# Mutational analysis of an antibody Fv designed against a DUF1508 protein

The target is a DUF1508 domain-containing protein from Sporocytophaga, possibly a single domain of the full protein.

Target sequence: MEFIPKFQITFNNQFNYRLKSTTGKVILSGQGYISQEACRKGIEQVKASAPYDSRYERKNSLNNNQYYFILRSANGDSLGRSEMYYSHEAREEAIDEVSRTAPFSMVEQYADFIF

Starting Fv sequence: VH: QVQLVQSGAEVKKPGSSVKVSCKASGYTFTSYFMHWVRQAPGQGLEWIGYIVPGNGFTEYNQKFKDKATITADESTNTAYMELSSLRSEDTAVYYCARGHPPLDYWGQGTLVTVSS VL: DIQMTQSPSTLSASVGDRVTITCSASSSLKDVHWYQQKPGKAPKLLIYTTDKLQSGVPARFSGSGSGTEFTLTISSLQPDDFATYYCHQTNYSPETFGQGTKVEVK

Backbone model:
């Protein structure tokens, strides 16, 4: 099944977002926000930074030889982080996907979850 | 078959404003950035900013943030740039260009002349 | 802002010459794009992502480079190639262009 790229807002003690690709895979996640408004503002900052390669900080986990990235604002603030990848190539592919999809992704309307 | 057609040349007095249009055809308007780039007479290219037509998000070169306002109308596949408080140094050719991120198709340019 | 400095600013050449234009960036870049512009016309994309040839662009055009130094090469200059060339970076906001290199008849 083909998915539409979108930001999903969730709540579990804090608001957060996930950016989902056309395959339904989570390719970027936020860091927790005190309100839905702050979360939506964070998403706008993601859209502003995503096209610019200079906003991606490439990182390695010394344990397990894993690779990930952090997307940062112009001011250096952390906007989101990726999943863990097992190769440089997979991480770079994910960066390319965030860059291509985030600016054009819609924000799914928030709805309370029943737990 | 991708085509960007801009509005015609304008002659304006200092202090006035102008709105330049860029009509897109031959592609899905909401799937690409629309950029604006200026070129003063005899000078190089200077990036103004872009819009994401589907959601209205804009990014500006801070140099132009108080000068230019970029908008888009999905119903007509047209991007706009309004220049306010015109001064003589705003005299330039203004281009729209489609991006992803290279600027692969450009409009023909719109000459805006500001003179008293 | 990233300064893009092209060298030379003006280049006199003859048909058949190999022409090399360089673009120096003030910070390391992942890639650059190259455009050709003729008087009274809009710029035209030639090379994107440093070394990828845009559709419809003759094979005599090529690009290379990494880090802070990038080049555009025309292997054998043709009459249609007398124009001004610009490099362009999109890694940082604001996006910036080089000042241009005018290639003119010798």
């Amino acid at each position: 099944m083909e998915f539409i790229p979108k930001f999903q807002i969730t709540f579990n003690n804090q608001f957060n977002y996930r950016l989902k690709s056309t395959t339904g895979k989570v390719i970027l996640s936020g860091q927790g926000y005190i309100s839905q408004e702050a979360c939506r503002k964070g998403i706008e900052q993601v859209k502003a930074s995503a096209p610019y390669d200079s906003r991606y900080e490439r990182k390695n986990s010394l344990n397990n030889n894993q690779y990930y990235f952090i997307l940062r604002s112009a001011n250096g603030d952390s906007l989101g982080r990726s999943e863990m990848y097992y190769s440089h190539e997979a991480r770079e592919e994910a960066i390319d996907e965030v860059s291509r999809t985030a600016p054009f992704s819609m924000v799914e309307q928030y709805a309370d979850f029943i737990f | 078959q991708v085509q960007l057609v801009q509005s015609g040349a304008e002659v304006k007095k200092p202090g006035s404003s102008v709105k330049v249009s860029c009509k897109a055809s031959g592609y899905t308007f909401t799937s690409y950035f629309m950029h604006w780039v200026r070129q003063a007479p005899g000078q190089g290219l200077e990036w103004i900013g872009y819009i994401v037509p589907g959601n209205g998000f804009t990014e500006y070169n801070q140099k132009f943030k108080d000068k230019a306002t970029i908008t888009a109308d999905e119903s007509t596949n047209t991007a706009y740039m309004e220049l306010s408080s015109l001064r003589s140094e705003d005299t330039a050719v203004y281009y729209c260009a489609r991006g992803h991120p290279p600027l692969d198709y450009w409009g023909q340019g719109t000459l805006v002349t500001v003179s008293s | 802002d990233i300064q893009m400095t092209q060298s030379p600013s003006t280049l006199s050449a003859s048909v058949g010459d190999r022409v090399t234009i360089t673009c120096s960036a003030s910070s390391s870049l992942k890639d650059v794009h190259w455009y050709q512009q003729k008087p009274g016309k809009a710029p035209k994309l030639l090379i994107y992502t440093t070394d990828k040839l845009q559709s419809g662009v003759p094979a005599r055009f090529s690009g290379s480079g990494s880090g802070t130094e990038f080049t555009l090469t025309i292997s054998s200059l043709q009459p249609d190639d007398f124009a001004t060339y610009y490099c362009h970076q999109t890694n940082y906001s604001p996006e910036t262009f080089g000042q241009g290199t005018k290639v003119e008849v010798k």

The site is largely helical. It comprises target residues Lys47 to Arg58, including a loop at Pro51 and Tyr52, and a second region from Glu92 to Phe104.

Antibody residues are labelled HC (heavy chain) or LC (light chain) and numbered sequentially along each chain; unlabelled residues belong to the target. Each mutant is made from and compared with the reference, the best design so far, which is initially the starting Fv. All structures and binding effects are computed estimates that await experimental testing.

## 1. HC p.Phe33Ser/LC p.Lys30His

Predicted binding is far weaker with HC p.Phe33Ser/LC p.Lys30His, and the reference is kept. HC Phe33, in CDR-H1, lies against Pro103 and Phe104. LC Lys30, in CDR-L1, forms salt bridges with Asp53, Glu92 and Asp96, despite the nearby positive charge of Arg58. Serine removes the aromatic surface and histidine most of the charge. The mutant cannot be placed reliably on the target, and either mutation could be responsible.

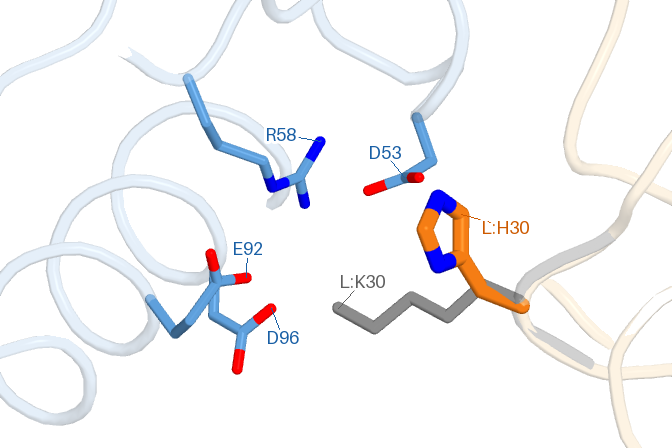
LC p.Lys30His is overlaid on the earlier pose near Asp53, Arg58, Glu92 and Asp96, with the old side chain gray, the new one orange and target residues blue. The close-ups each come from a single predicted structure, whose polar contacts are dashed; the discussion ignores those that don't recur across predictions.

## 2. HC p.Phe33Leu

The calculation strongly disfavors HC p.Phe33Leu, which also yields no dependable binding pose and is discarded. Leucine remains hydrophobic but is smaller and branched. The Pro103 and Phe104 patch therefore appears to need the broad, flat face of an aromatic ring.

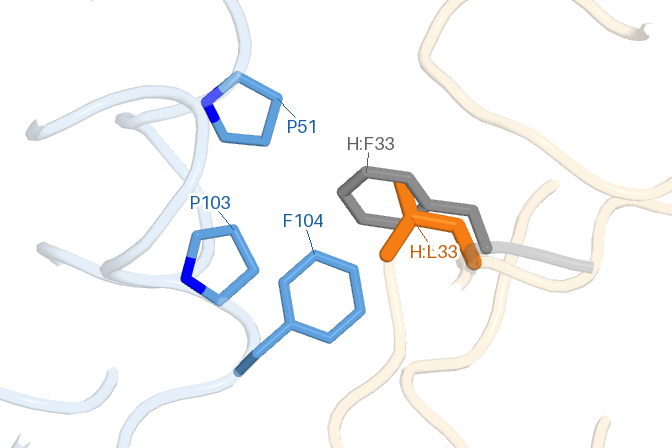
HC p.Phe33Leu is shown with Pro51, Pro103 and Phe104.

## 3. LC p.Asn91Ser

Predicted affinity increases with LC p.Asn91Ser, which becomes the reference. This CDR-L3 residue hydrogen-bonds through its backbone to Asp53 and Ser54. Serine preserves those bonds and gives up asparagine's packing against Asp53. A smaller side chain may let the loop settle more easily, but no new contact explains the gain.

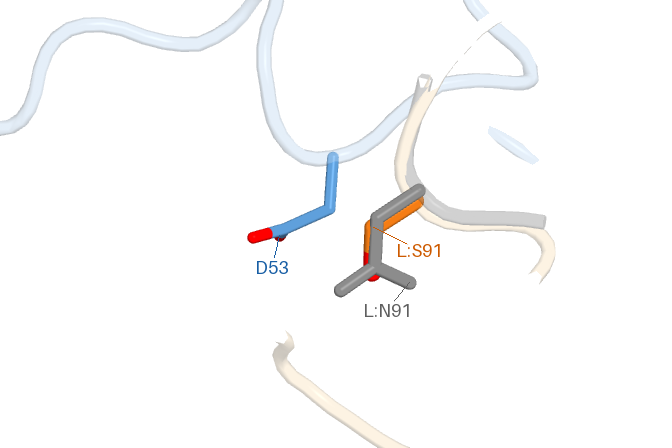
LC p.Asn91Ser is shown beside Asp53.

## 4. LC p.Ser93Asp

LC p.Ser93Asp sharply decreases predicted affinity and is dropped. Like the original CDR-L3 serine, aspartate rests against Tyr52, and it adds a salt bridge to Arg55. However, HC Glu59 loses contact with Tyr52, and LC Lys30 loses its bridge to Asp53. The new ion pair may not repay the cost of confining a charged group at the interface.

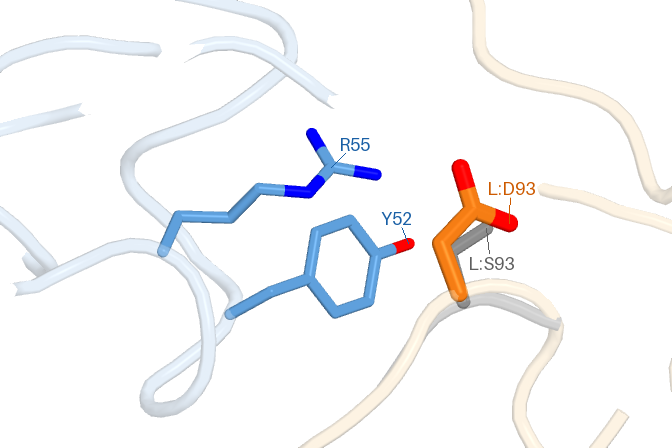
LC p.Ser93Asp is shown with Tyr52 and Arg55.

## 5. LC p.Ser93Lys

LC p.Ser93Lys is also strongly disfavored by the calculation, leaving serine in place. Lysine still touches Tyr52, while HC Glu59 again loses that contact. Since both charges fare badly, the position probably suits a small, neutral side chain.

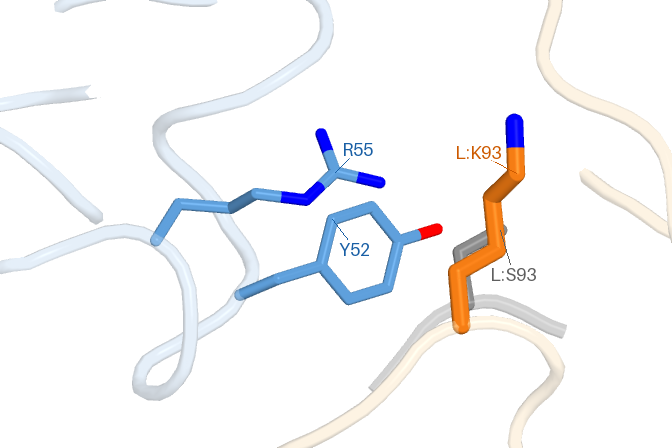
LC p.Ser93Lys is shown with Tyr52 and Arg55.

## 6. HC p.Val52Tyr

With HC p.Val52Tyr, predicted binding is much weaker, and valine is retained. This CDR-H2 residue shares the Pro103 and Phe104 patch with HC Phe33. The mutant has no reliable pose, plausibly because tyrosine is too bulky for the space that valine fills.

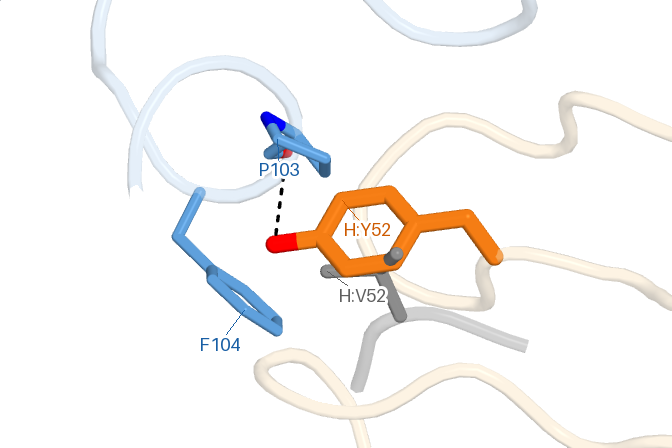
HC p.Val52Tyr is shown with Pro103 and Phe104.

## 7. LC p.Lys30Asn

Predicted affinity decreases steeply with LC p.Lys30Asn, so the reference stands. Asparagine is shorter than lysine and cannot form salt bridges with Asp53, Glu92 or Asp96, and no convincing complex emerges. This single mutation suggests that the acidic cluster needs a long, positively charged partner.

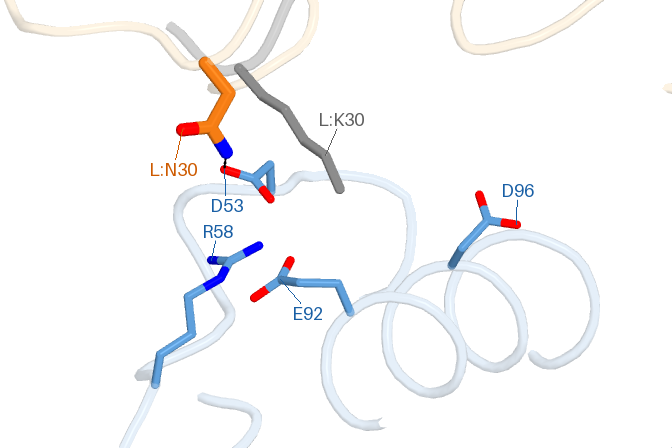
LC p.Lys30Asn is shown with Asp53, Arg58, Glu92 and Asp96.

## 8. HC p.Tyr32Ile

HC p.Tyr32Ile leaves predicted binding essentially unchanged and is not adopted. Both side chains only graze Phe104 from CDR-H1. HC Glu59 loses its Tyr52 contact here too, so that loss alone is unlikely to explain the penalties at LC position 93.

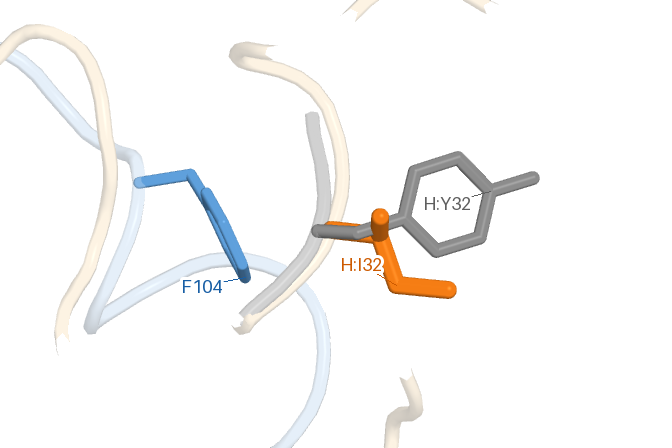
HC p.Tyr32Ile is shown near Phe104.

## 9. HC p.Asn55Met

The calculation is indifferent to HC p.Asn55Met, and asparagine stays. In CDR-H2, its hydrogen bond to the Pro103 backbone gives way to methionine packing against Phe104 and Met106. The polar and nonpolar interactions appear to be of similar value.

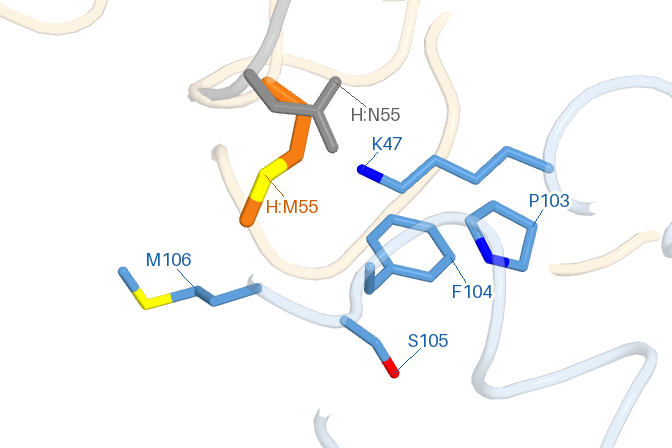
HC p.Asn55Met is shown with Lys47, Pro103, Phe104, Ser105 and Met106.

## 10. HC p.Glu59Asp

Predicted binding is stronger with HC p.Glu59Asp, which is carried forward. Glutamate at this CDR-H2 position merely leans on Tyr52, whereas aspartate hydrogen-bonds to it. The charge is the same, so the gain probably comes from the shorter side chain placing its carboxylate better.

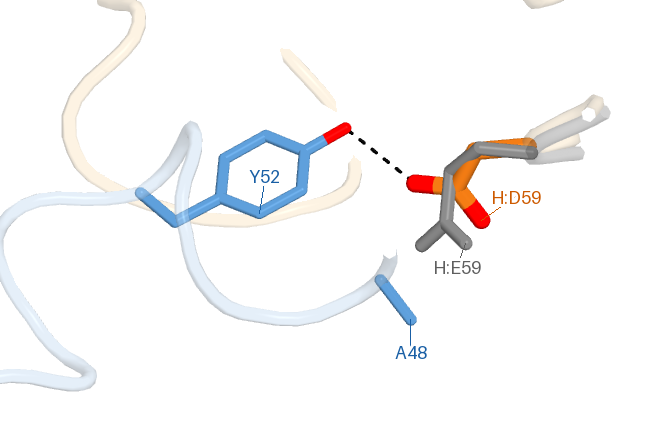
HC p.Glu59Asp is shown with Ala48 and Tyr52.

## 11. HC p.Phe57Met/HC p.Pro101Arg

The calculation favors HC p.Phe57Met/HC p.Pro101Arg, and both mutations enter the reference. In CDR-H2, flexible methionine maintains phenylalanine's packing against Lys47 and Ala48. In CDR-H3, proline has no persistent target contact, while arginine lies along Pro51 and hydrogen-bonds to its backbone and to Ser99.

The gain comes despite the loss of the HC Val52 contact with Pro103 and the LC Lys30 bridge to Asp53. Because the mutations arrive together, neither can be credited individually.

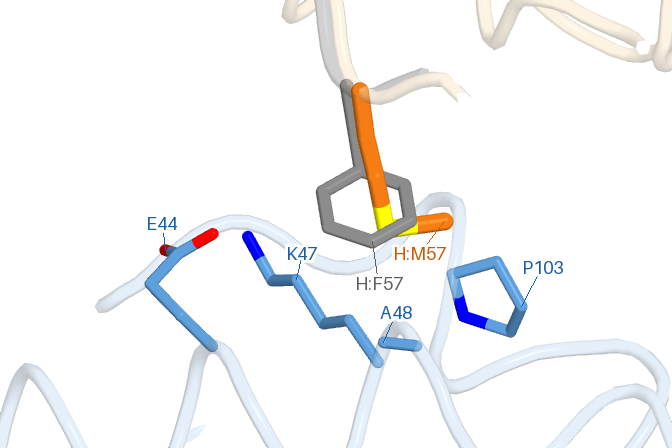
HC p.Phe57Met is shown with Glu44, Lys47, Ala48 and Pro103.

## 12. HC p.His100Lys

Predicted affinity holds steady with HC p.His100Lys, which is not retained. The CDR-H3 histidine hydrogen-bonds to the Ser99 backbone, whereas lysine only brushes Arg100 and Phe104. That bond seems to contribute little on balance.

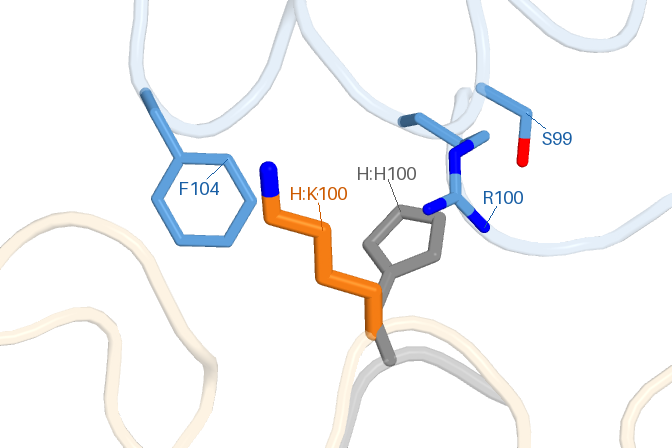
HC p.His100Lys is shown with Ser99, Arg100 and Phe104.

## 13. HC p.Arg101Asn

HC p.Arg101Asn makes no appreciable difference to predicted binding, and the reference keeps arginine. Asparagine loses the contacts with Pro51 and Ser99 and forms no lasting replacements. Neighboring HC His100 gains a hydrogen bond to the Pro51 backbone, which may compensate.

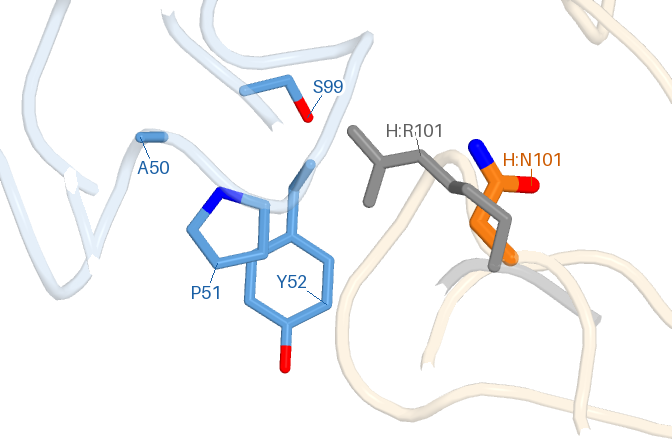
HC p.Arg101Asn is shown with Ala50, Pro51, Tyr52 and Ser99.

## 14. LC p.Ser91Asn

The reversion LC p.Ser91Asn is neutral in the calculation, so serine remains. Packing against Asp53 returns, and the backbone bonds to Asp53 and Ser54 persist. Serine's earlier advantage is not reproduced, suggesting that it depends on the surrounding sequence.

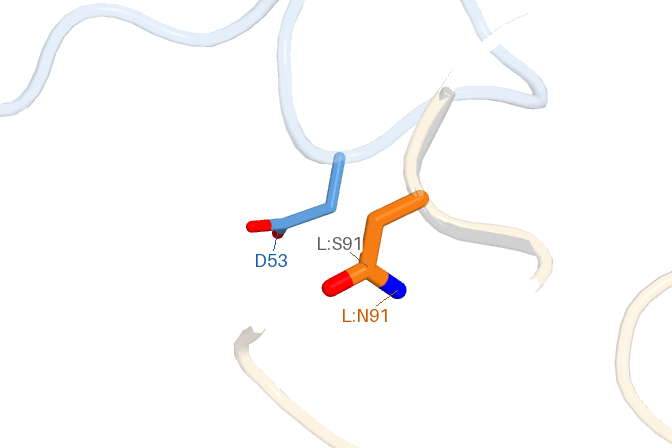
LC p.Ser91Asn is shown beside Asp53.

## 15. HC p.Arg101Ile

Predicted binding is about the same with HC p.Arg101Ile, which is set aside. Isoleucine loses arginine's hydrogen bonds and Pro51 packing, making only slight contact with Ser99. Meanwhile, HC His100 bonds to the Arg100 backbone, and LC Lys30 regains bridges to Asp53 and Asp96. As with asparagine, adjustments elsewhere may offset the loss, so arginine's own contacts appear dispensable.

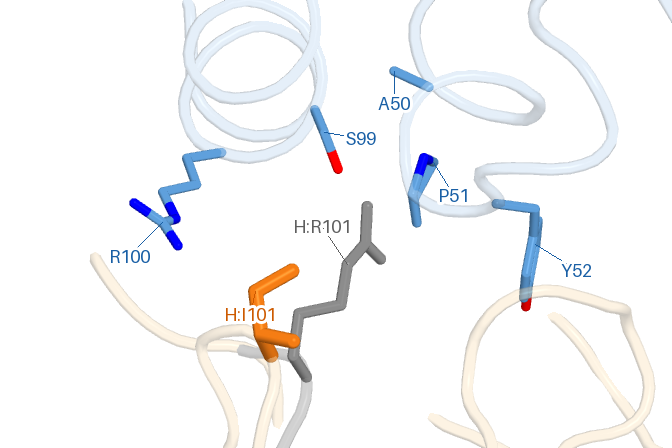
HC p.Arg101Ile is shown with Ala50, Pro51, Tyr52, Ser99 and Arg100.

## 16. HC p.Ser31Asn

HC p.Ser31Asn has little effect on predicted affinity and is not carried forward. Either polar side chain sits at the margin of Phe104, consistent with a peripheral role for this CDR-H1 position.

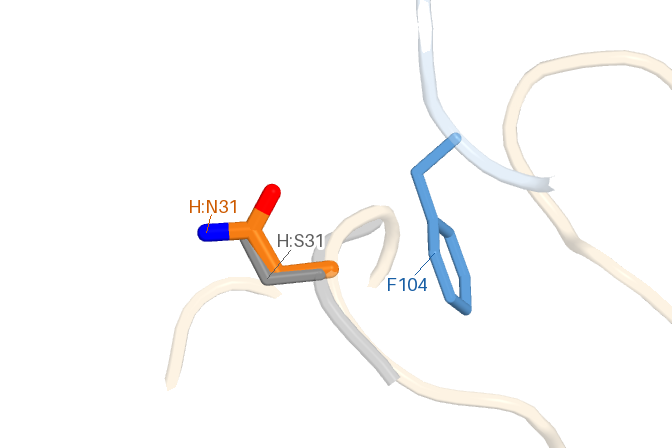
HC p.Ser31Asn is shown near Phe104.

## 17. LC p.Glu95Gln

The calculation neither favors nor disfavors LC p.Glu95Gln, and the reference is unchanged. This CDR-L3 residue only skims Tyr52 before and after the mutation, and its negative charge appears unimportant.

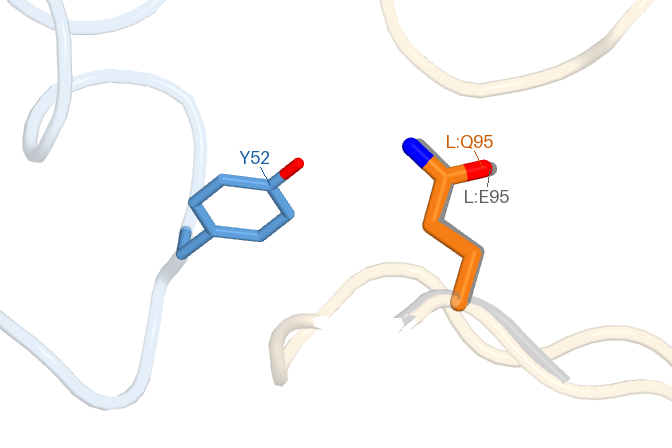
LC p.Glu95Gln is shown near Tyr52.

## Final design and target preferences

The best design is mutant 11, which carries HC p.Phe57Met/HC p.Glu59Asp/HC p.Pro101Arg/LC p.Asn91Ser. Its interface is modelled with confidence, and its predicted binding is far stronger than that of the starting Fv.

Final Fv sequence: VH: QVQLVQSGAEVKKPGSSVKVSCKASGYTFTSYFMHWVRQAPGQGLEWIGYIVPGNGMTDYNQKFKDKATITADESTNTAYMELSSLRSEDTAVYYCARGHRPLDYWGQGTLVTVSS VL: DIQMTQSPSTLSASVGDRVTITCSASSSLKDVHWYQQKPGKAPKLLIYTTDKLQSGVPARFSGSGSGTEFTLTISSLQPDDFATYYCHQTSYSPETFGQGTKVEVK

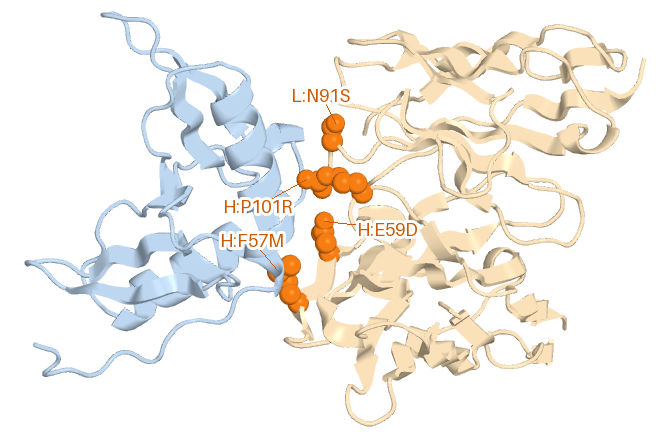
The final complex shows the target in pale blue and the Fv in pale orange, with side chains that differ from the start as orange spheres.

The predictions favor an aromatic ring at HC position 33 against Pro51, Pro103 and Phe104, supported by a compact hydrophobic residue at HC position 52. They favor lysine at LC position 30 facing the acidic cluster, where it retains a salt bridge to Glu92. Tyr52 is best served by a short hydrogen-bond acceptor at HC position 59 and a small, neutral residue at LC position 93.

The backbone of LC position 91 engages Asp53 and Ser54 with either serine or asparagine, and LC Tyr92 rests on Ser54. HC Met57 covers Lys47 and Ala48, although its benefit is seen only together with replacement of HC Pro101. HC positions 31, 32, 55, 100 and 101 and LC position 95 otherwise tolerate the alternatives tested.

The calculations argue against shrinking HC Phe33, adding bulk at HC Val52, neutralizing LC Lys30 or placing either charge at LC position 93, even where it creates a salt bridge.